The target is a GCN5-related N-acetyltransferase from Pseudomonadota. The site on it was a mostly helical, arginine-rich surface with flanking loops and a patch of aromatic and aliphatic side chains.

Target sequence: MSDGGGAERSRADLEAEWLELTRGTLPGLARSRVWPVRADHCFQRILLDAVVGGVWYNAVAGRPAYRCIDGGLLARAVALGHDVVEGRADLAALNRQSLAWRRARKGSSTRAVTPDLVRSPPGRGGRV

The starting design was a helical minibinder of 89 residues: NPLNITEEQASVAIQNFVDSPLTEDVIAVFEEFFGEYSPAEFEYVLKEAEKIFKEKGLSKKEIKRYLRIMRILYKEGLKEEAEERAKFQ

In silico complex, binder last:
Amino acid sequence: MSDGGGAERSRADLEAEWLELTRGTLPGLARSRVWPVRADHCFQRILLDAVVGGVWYNAVAGRPAYRCIDGGLLARAVALGHDVVEGRADLAALNRQSLAWRRARKGSSTRAVTPDLVRSPPGRGGRV
Amino acid sequence: NPLNITEEQASVAIQNFVDSPLTEDVIAVFEEFFGEYSPAEFEYVLKEAEKIFKEKGLSKKEIKRYLRIMRILYKEGLKEEAEERAKFQ
Repeated sequence: MSDGGGAERSRADLEAEWLELTRGTLPGLARSRVWPVRADHCFQRILLDAVVGGVWYNAVAGRPAYRCIDGGLLARAVALGHDVVEGRADLAALNRQSLAWRRARKGSSTRAVTPDLVRSPPGRGGRV
Repeated sequence: NPLNITEEQASVAIQNFVDSPLTEDVIAVFEEFFGEYSPAEFEYVLKEAEKIFKEKGLSKKEIKRYLRIMRILYKEGLKEEAEERAKFQ
């Protein structure tokens, strides 16, 4: 499925791939990976947020989300999920971005949490 | 293994929480590290956190305060997790 999202793939095939990826493959790998999430809906949140560039349910009208989302966006979400499987995408970073969009939506504004990177401080592991 | 987390996963999550600023973003940081833990897994995390806090030289009073804060944030994280899960239904 490395070339998912190609022409002529049926929507149903793409949806089935999405569900297997987010409900089977990724949760299965989470048992052996050092990942911040392991539940199917958390993988779905992370991947959908990434492709819409924000809180996914503000961009997807209708449920279930995988049937209602634009097919191009779904194809990109599936491709990104495979990148996570292969270690080409950083799931922890994607999760931090997903949560950051939720903080911004809740009124925590542009002061996204960034501890000062250490140049010459007391240094108790002040990196993020 | 009766828990779905390893000692390494717990230690990394606790260290990241300790190193994060306790600002208006604390709930979001906590969701990243602890939001999916079951109550049993979270109690394991609290035990590991106490060890790390002692290692870093925190007083007994500070340790109790941090553990209490972690429990409050865990309860809020459970509420937020349920809300996010519901968006898919």

All structures and binding effects described here were computed, not measured.

Round 1 combined Gln9Lys, Asp19Glu and Phe88Leu. In the binder's first helix, Gln9 had hydrogen-bonded to the backbone of target Arg33, and Asp19 had grazed target Arg127. Phe88, in the fourth helix, had nestled among target His41, Gln44, Arg45, Leu48 and Trp56. The predicted effect on binding was detrimental, so the starting design remained the running best. The variant could not be placed reliably on the target. Leucine may have been too small to fill the ring's space, though the other mutations could have contributed.

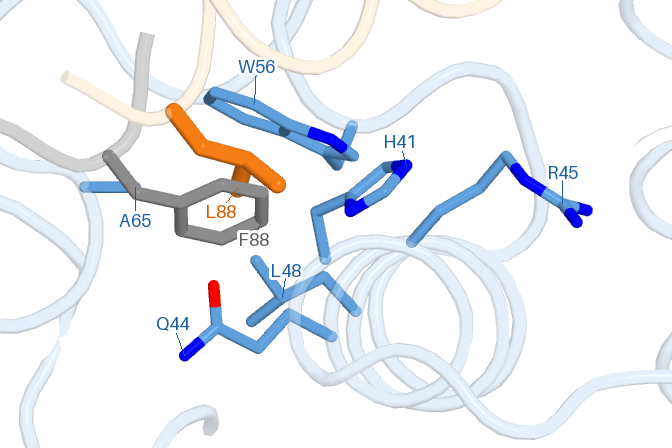
Phe88Leu beside target His41, Gln44, Leu48 and Trp56, with the old side chain gray, the new one orange and target residues blue. These views use one predicted model apiece and draw its polar contacts as dashes; a bond that most other predictions lack is treated as absent in the text.

Round 2 tried Asp25Val, Glu36Asp and Lys87Phe. In the binder's second helix, Asp25 had formed a salt bridge with target Arg103, while Glu36 had lain against target Val37, Arg38, Ala39 and Cys42, hydrogen-bonding to the backbone of Arg38 and Ala39. Binder Lys87 had rested on target Trp56 and Tyr57. Here is what the set did to this binder: it sharply lowered predicted affinity, and was dropped. No dependable arrangement emerged. One possible cause was reach, since aspartate keeps glutamate's charge on a side chain one carbon shorter.

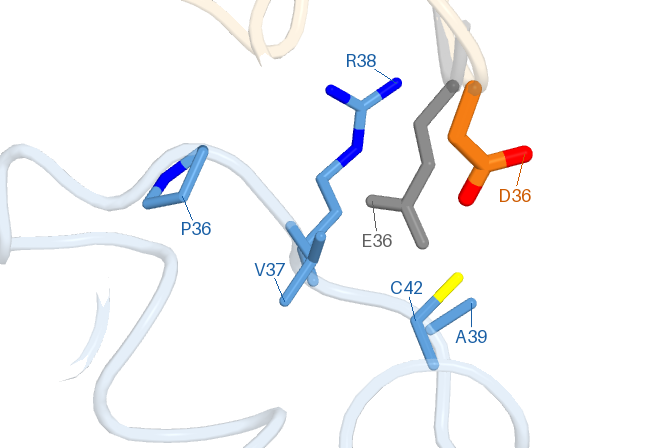
Glu36Asp, overlaid on the earlier pose, near target Val37, Arg38, Ala39 and Cys42.

Round 3 made Lys87Glu alone. Besides leaning on target Trp56 and Tyr57, this fourth-helix lysine had hydrogen-bonded through its backbone to target Arg63. In the variant, the modelled bond with the target was weaker than in the running best. Its position was uncertain, but a plausible reason was that aromatic rings suit lysine's long, positively tipped chain better than a carboxylate.

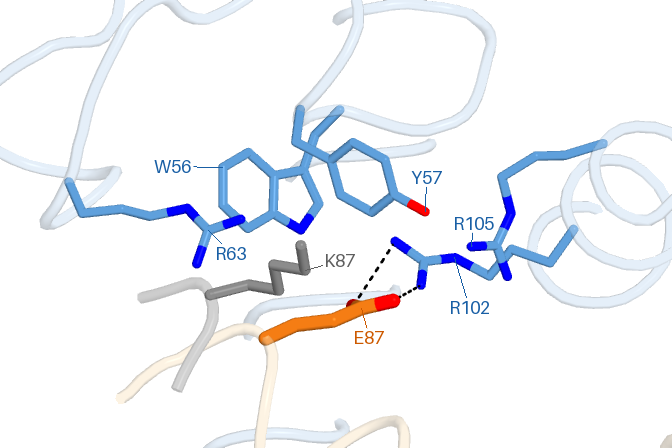
Lys87Glu with target Trp56, Tyr57 and Arg63.

Round 4 put Ala28Leu, Glu32Leu and Glu36Val into the second helix. Ala28 had touched target Arg103, Glu32 had paired with target Arg96 and contacted Leu99, and Glu36 had held the target loop at Arg38 and Ala39. The computed binding call was a loss, and the starting design stayed. With no trustworthy complex to inspect, one inference was that hydrophobic side chains could not replace the acids' salt bridge and hydrogen bonds.

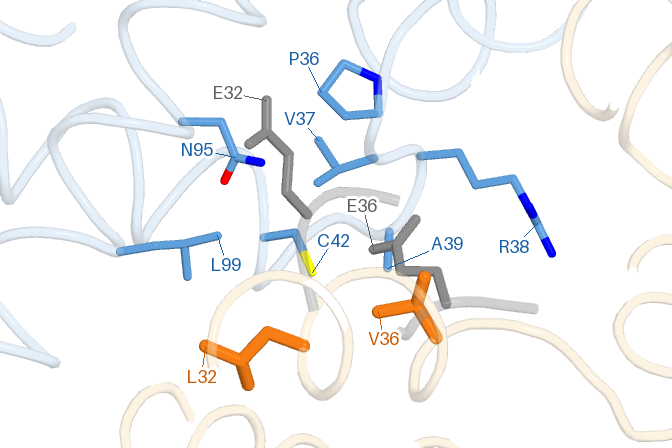
Glu36Val and Glu32Leu, overlaid on the earlier pose, near target Arg38, Cys42, Asn95 and Leu99.

Round 5 examined Asp25Trp, Glu36Ile and Lys87Asp, at positions that had engaged the target's Arg103, its Arg38 loop, and its Trp56 and Tyr57, respectively. Predicted binding was diminished, and none was kept. The binder shifted, leaving Trp25 without a steady partner and Ile36 just brushing target Cys42. Asp87 touched target Trp56, formed a salt bridge with Arg63 and made a backbone hydrogen bond with Ala65. Those new links apparently did not repay the losses.

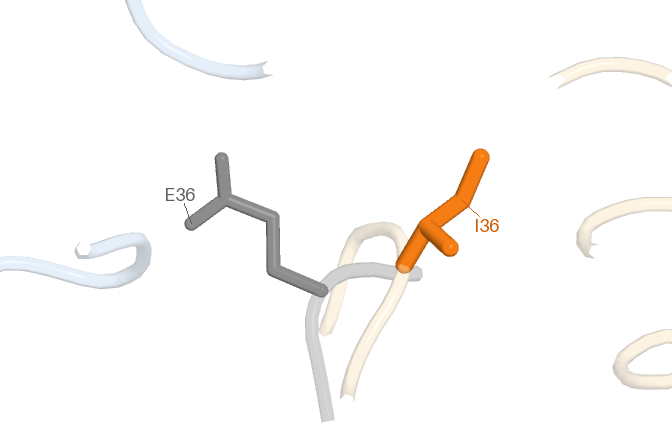
Glu36Ile, with the old binder overlaid on the new pose and no target residue close enough to draw.

Round 6 brought in Asp19Glu, Asp25Glu and Glu32Asp. The original acids had, respectively, grazed target Arg127, paired with target Arg103 and paired with target Arg96. The set appeared highly beneficial to predicted binding, and all three mutations were carried forward in a new running best.

The binder moved on the target. Glu25 took over the salt bridge to target Arg96, while Asp32 paired with target Arg45, hydrogen-bonded to Asn95 and stayed against Leu99. Glu19 had no steady contact. Elsewhere, binder Ile27 met target Leu117, and binder Tyr37 met target Arg38. Changing the acids' lengths while keeping their charge probably matched them better to the arginines' spacing, although no single mutation could be credited.

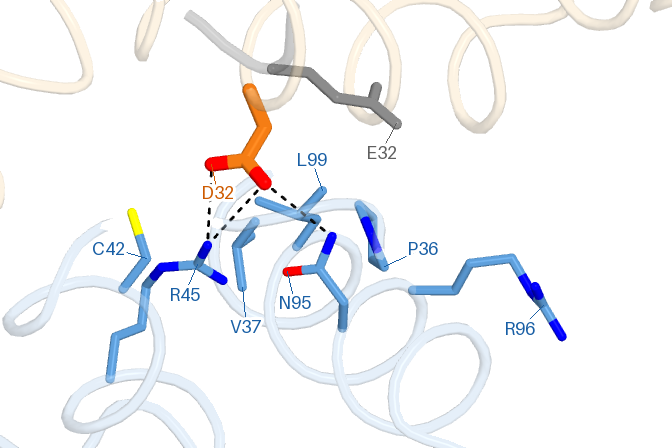
Glu32Asp among target Arg45, Asn95, Arg96 and Leu99.

Round 7 applied Gln9Val, Glu24Trp and Glu81Ile to that design. Gln9 had hydrogen-bonded to the backbone of target Ala30 and Arg31, Glu24 had lain against target Arg111, and Glu81 had hydrogen-bonded to target His41. The effect on computed binding was strongly detrimental, and the set was discarded. The variant found no well-defined position. Neither valine nor isoleucine can make side-chain hydrogen bonds, which may have been part of the cost.

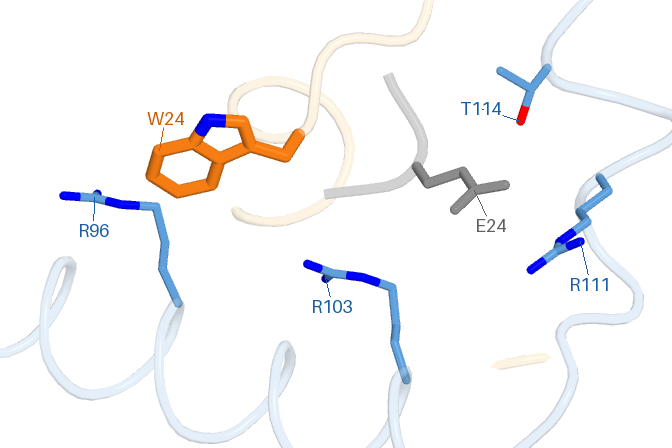
Glu24Trp, overlaid on the earlier pose, near target Arg103, Arg111 and Thr114.

Round 8 joined Lys56Asp, in the third helix, with Glu84Asp and Arg85Gln, in the fourth. Lys56 had skimmed target Val128, Glu84 had touched target Arg45 and paired with Arg102, and Arg85 had rested on target His41. What these did to the binder was to lower its expected affinity greatly. Yet Asp84 formed salt bridges with both of those target arginines, Gln85 still met target His41, and Asp56 gave up only a marginal contact. The contacts did not explain the result.

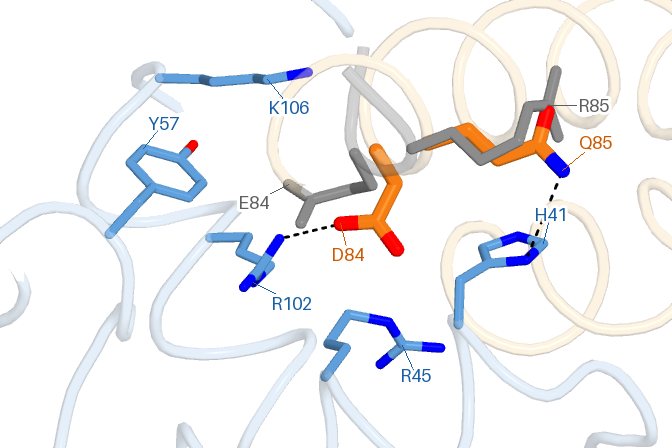
Glu84Asp and Arg85Gln with target His41, Arg45 and Arg102.

Round 9 tested Lys87Ala, at the lysine that had lain on target Trp56 and Tyr57. In this variant, the bond with the target was predicted to be far weaker than in the running best. Alanine kept the backbone hydrogen bond to target Arg63 but reached neither ring, and binder Glu84 switched its salt bridge from target Arg102 to Arg45. Together with Lys87Glu, this suggested that the lysine side chain itself mattered, beyond simply avoiding a negative charge.

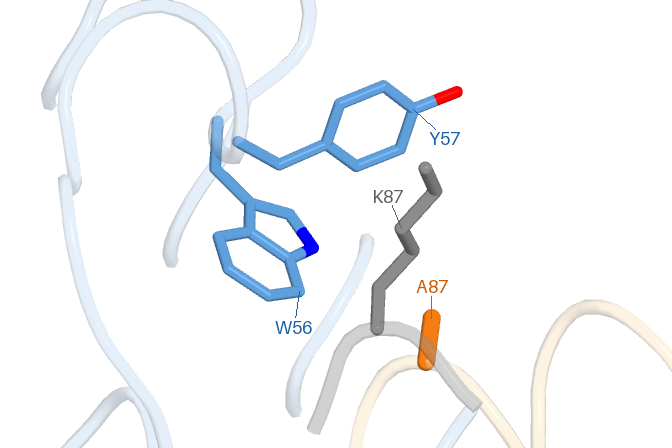
Lys87Ala beside target Trp56 and Tyr57.

Round 10 introduced Thr23Leu, Glu25Tyr and Ile27Asn. Thr23, in a binder loop, had lacked a steady partner, Glu25 had paired with target Arg96, and Ile27 had sat against target Thr114 and Leu117. The predicted binding call was a large loss, leaving the running best unchanged. The binder shifted, and none of the new side chains held a lasting contact. Removing a salt bridge and a hydrophobic contact together likely loosened the second helix's grip.

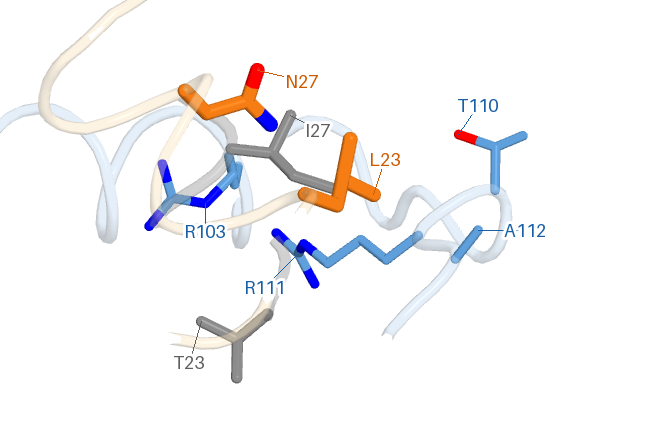
Ile27Asn and Thr23Leu, with the old binder overlaid on the new pose, near target Arg103, Thr110 and Arg111.

Round 11 examined Leu22Ile, Glu36Pro and Arg68Leu. Loop residue Leu22 had touched target Leu117, Glu36 had gripped the target's Arg38 loop, and Arg68, in the fourth helix, had paired with target Asp116. Modelled binding was greatly diminished, and no reliable complex was obtained. Proline lacks the carboxylate and tends to disrupt helices, making it a reasonable suspect, but removing the salt bridge to target Asp116 could also have mattered.

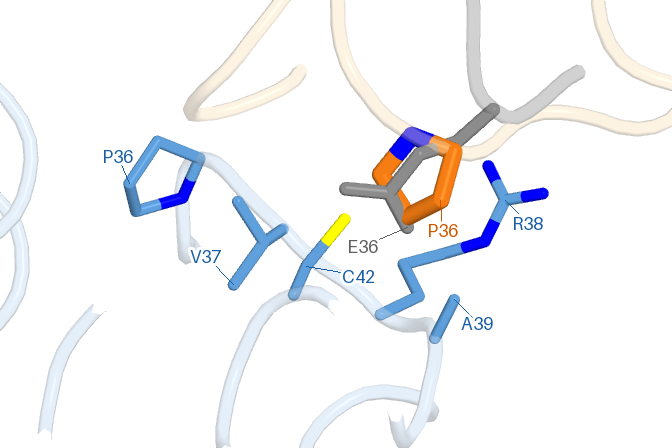
Glu36Pro, overlaid on the earlier pose, near target Val37, Arg38, Ala39 and Cys42.

Round 12 altered both ends of the binder with Asn4Trp, Phe88Pro and Gln89Trp. Asn4 and Gln89 had only brushed target Arg31 and Arg63, respectively, whereas Phe88 had occupied the patch around target Leu48 and Trp56. The combination appeared severely detrimental to predicted binding and was set aside. Its placement was unresolved. Losing the well-packed ring seemed the likeliest cause, though the bulky tryptophans were not tested separately.

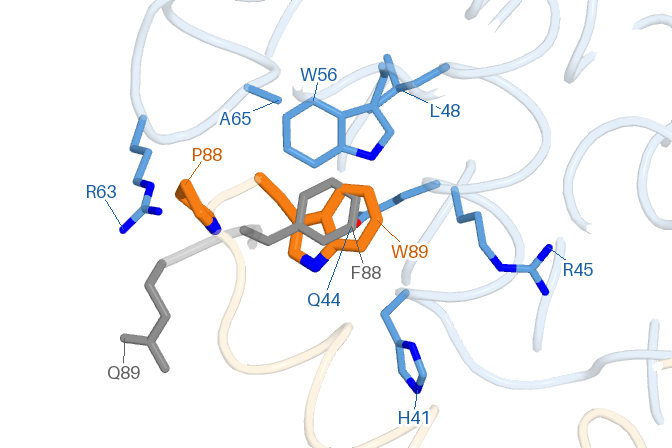
Phe88Pro and Gln89Trp with target His41, Leu48, Trp56 and Arg63.

Round 13 made Glu81His alone, at the fourth-helix position that had hydrogen-bonded to target His41. The predicted effect on binding was favorable, and the variant became the running best. His81 kept that hydrogen bond. Nearby, binder Glu84 gained contact with target His41 and a hydrogen bond to Trp56, while packing less against Arg102. Binder Glu36 gained contact with target Ala39, though its own backbone no longer bonded to Arg38. Histidine may have preserved the polar link while easing repulsion among the binder's neighboring acids.

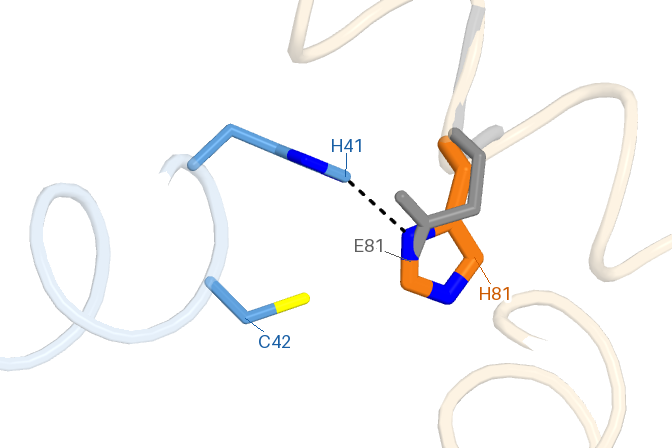
Glu81His beside target His41 and Cys42.

Round 14 tried Glu36Trp. The glutamate had hydrogen-bonded to the backbone of target Arg38 and Ala39 and formed a salt bridge with Arg38. Here is what the mutation did: it lowered computed affinity steeply, and was not kept. Tryptophan lay against target Arg38, Ala39 and His41 but made none of those polar links, and binder Asp32 lost its hydrogen bond to target Asn95. Bulk seemed a poor substitute for a well-placed carboxylate, consistent with every earlier set that changed this position.

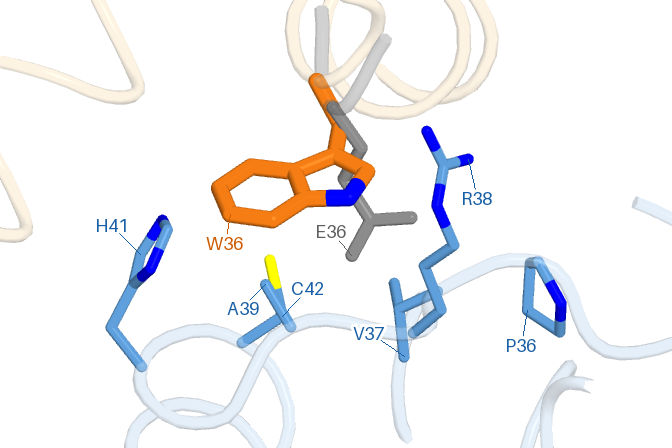
Glu36Trp with target Arg38, Ala39, His41 and Cys42.

Round 15 turned to Tyr66Arg in the fourth helix, where the tyrosine had rested against target Pro122. In this variant, the predicted bond with the target was about as strong as in the running best, which was retained. Arginine found no steady partner, while binder Asn4 gained a backbone hydrogen bond to target Arg38. Either the proline contact was worth little or the new bond offset its loss.

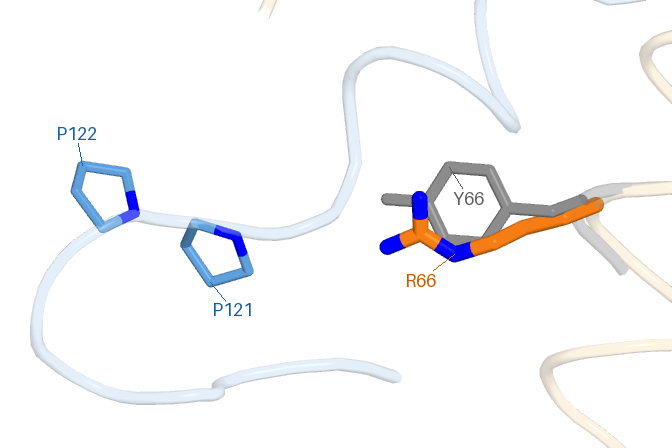
Tyr66Arg near target Pro121 and Pro122.

Round 16 tested Leu22Phe, at a loop residue that had lightly touched target Leu117 and Val118. The computed binding call was essentially no change, so leucine stayed. Phenylalanine sat more fully against target Leu117, binder Glu25 packed against target Arg96, and binder Asn4 bonded to target Arg38. However, binder Asp32 lost its hydrogen bond to target Asn95, and these changes may have cancelled out.

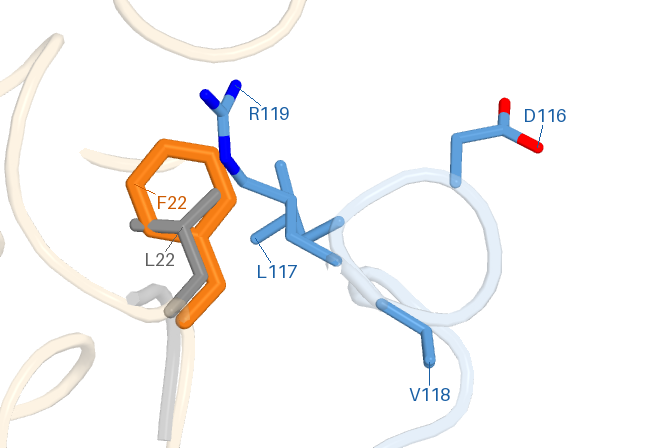
Leu22Phe beside target Asp116, Leu117 and Val118.

Round 17 examined Phe88His, at the ring that had fitted among target His41, Gln44, Leu48 and Trp56. Predicted binding was greatly diminished, and phenylalanine was retained. The variant had no convincing placement. Histidine is aromatic but smaller and more polar, so this patch probably preferred a larger hydrophobic ring, a reading that also fitted the sets containing leucine or proline here.

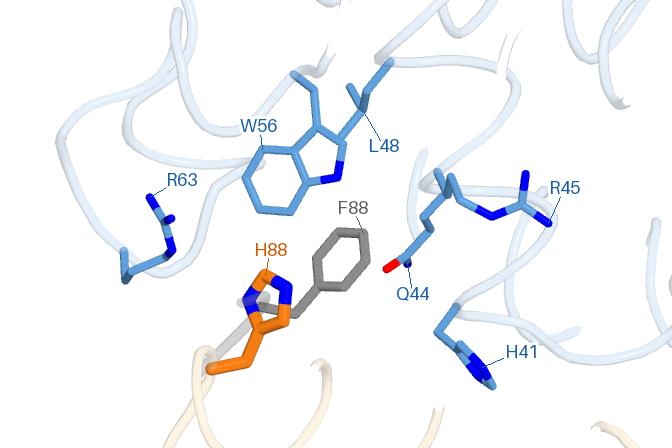
Phe88His, overlaid on the earlier pose, among target His41, Gln44, Leu48 and Trp56.

The best design overall came from round 13. It carried Asp19Glu, Asp25Glu, Glu32Asp and Glu81His, had a confidently modelled interface, and was predicted to bind far better than the start.

Final sequence: NPLNITEEQASVAIQNFVESPLTEEVIAVFEDFFGEYSPAEFEYVLKEAEKIFKEKGLSKKEIKRYLRIMRILYKEGLKEHAEERAKFQ

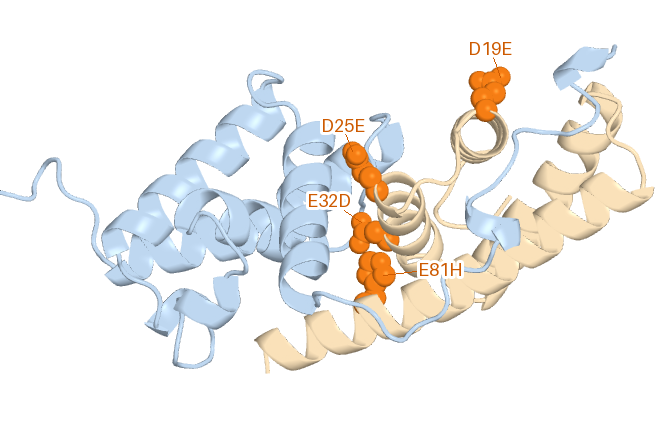
The whole final complex, with the target pale blue, the binder pale orange and side chains that differ from the start as orange spheres.

Against this target, the predictions favored acids of suitable length along the binder's second helix: Glu25 facing target Arg96, Asp32 facing target Arg45 and Asn95, and Glu36 holding the target backbone at Arg38 and Ala39. The first two were supported only as part of a group, whereas Glu36 was also tested alone. On the fourth helix, they favored His81 hydrogen-bonding to target His41, the long Lys87 side chain across target Trp56 and Tyr57, and the hydrophobic Phe88 ring against target Leu48 and Trp56.

Binder positions 22 and 66 each tolerated the single mutation tried there. The predictions argued against trading interface acids for hydrophobic side chains, shortening Lys87 or reversing its charge, and making Phe88 smaller or more polar. They favored a binder that met the target's arginines with acids of matching reach while keeping its aromatic patch covered.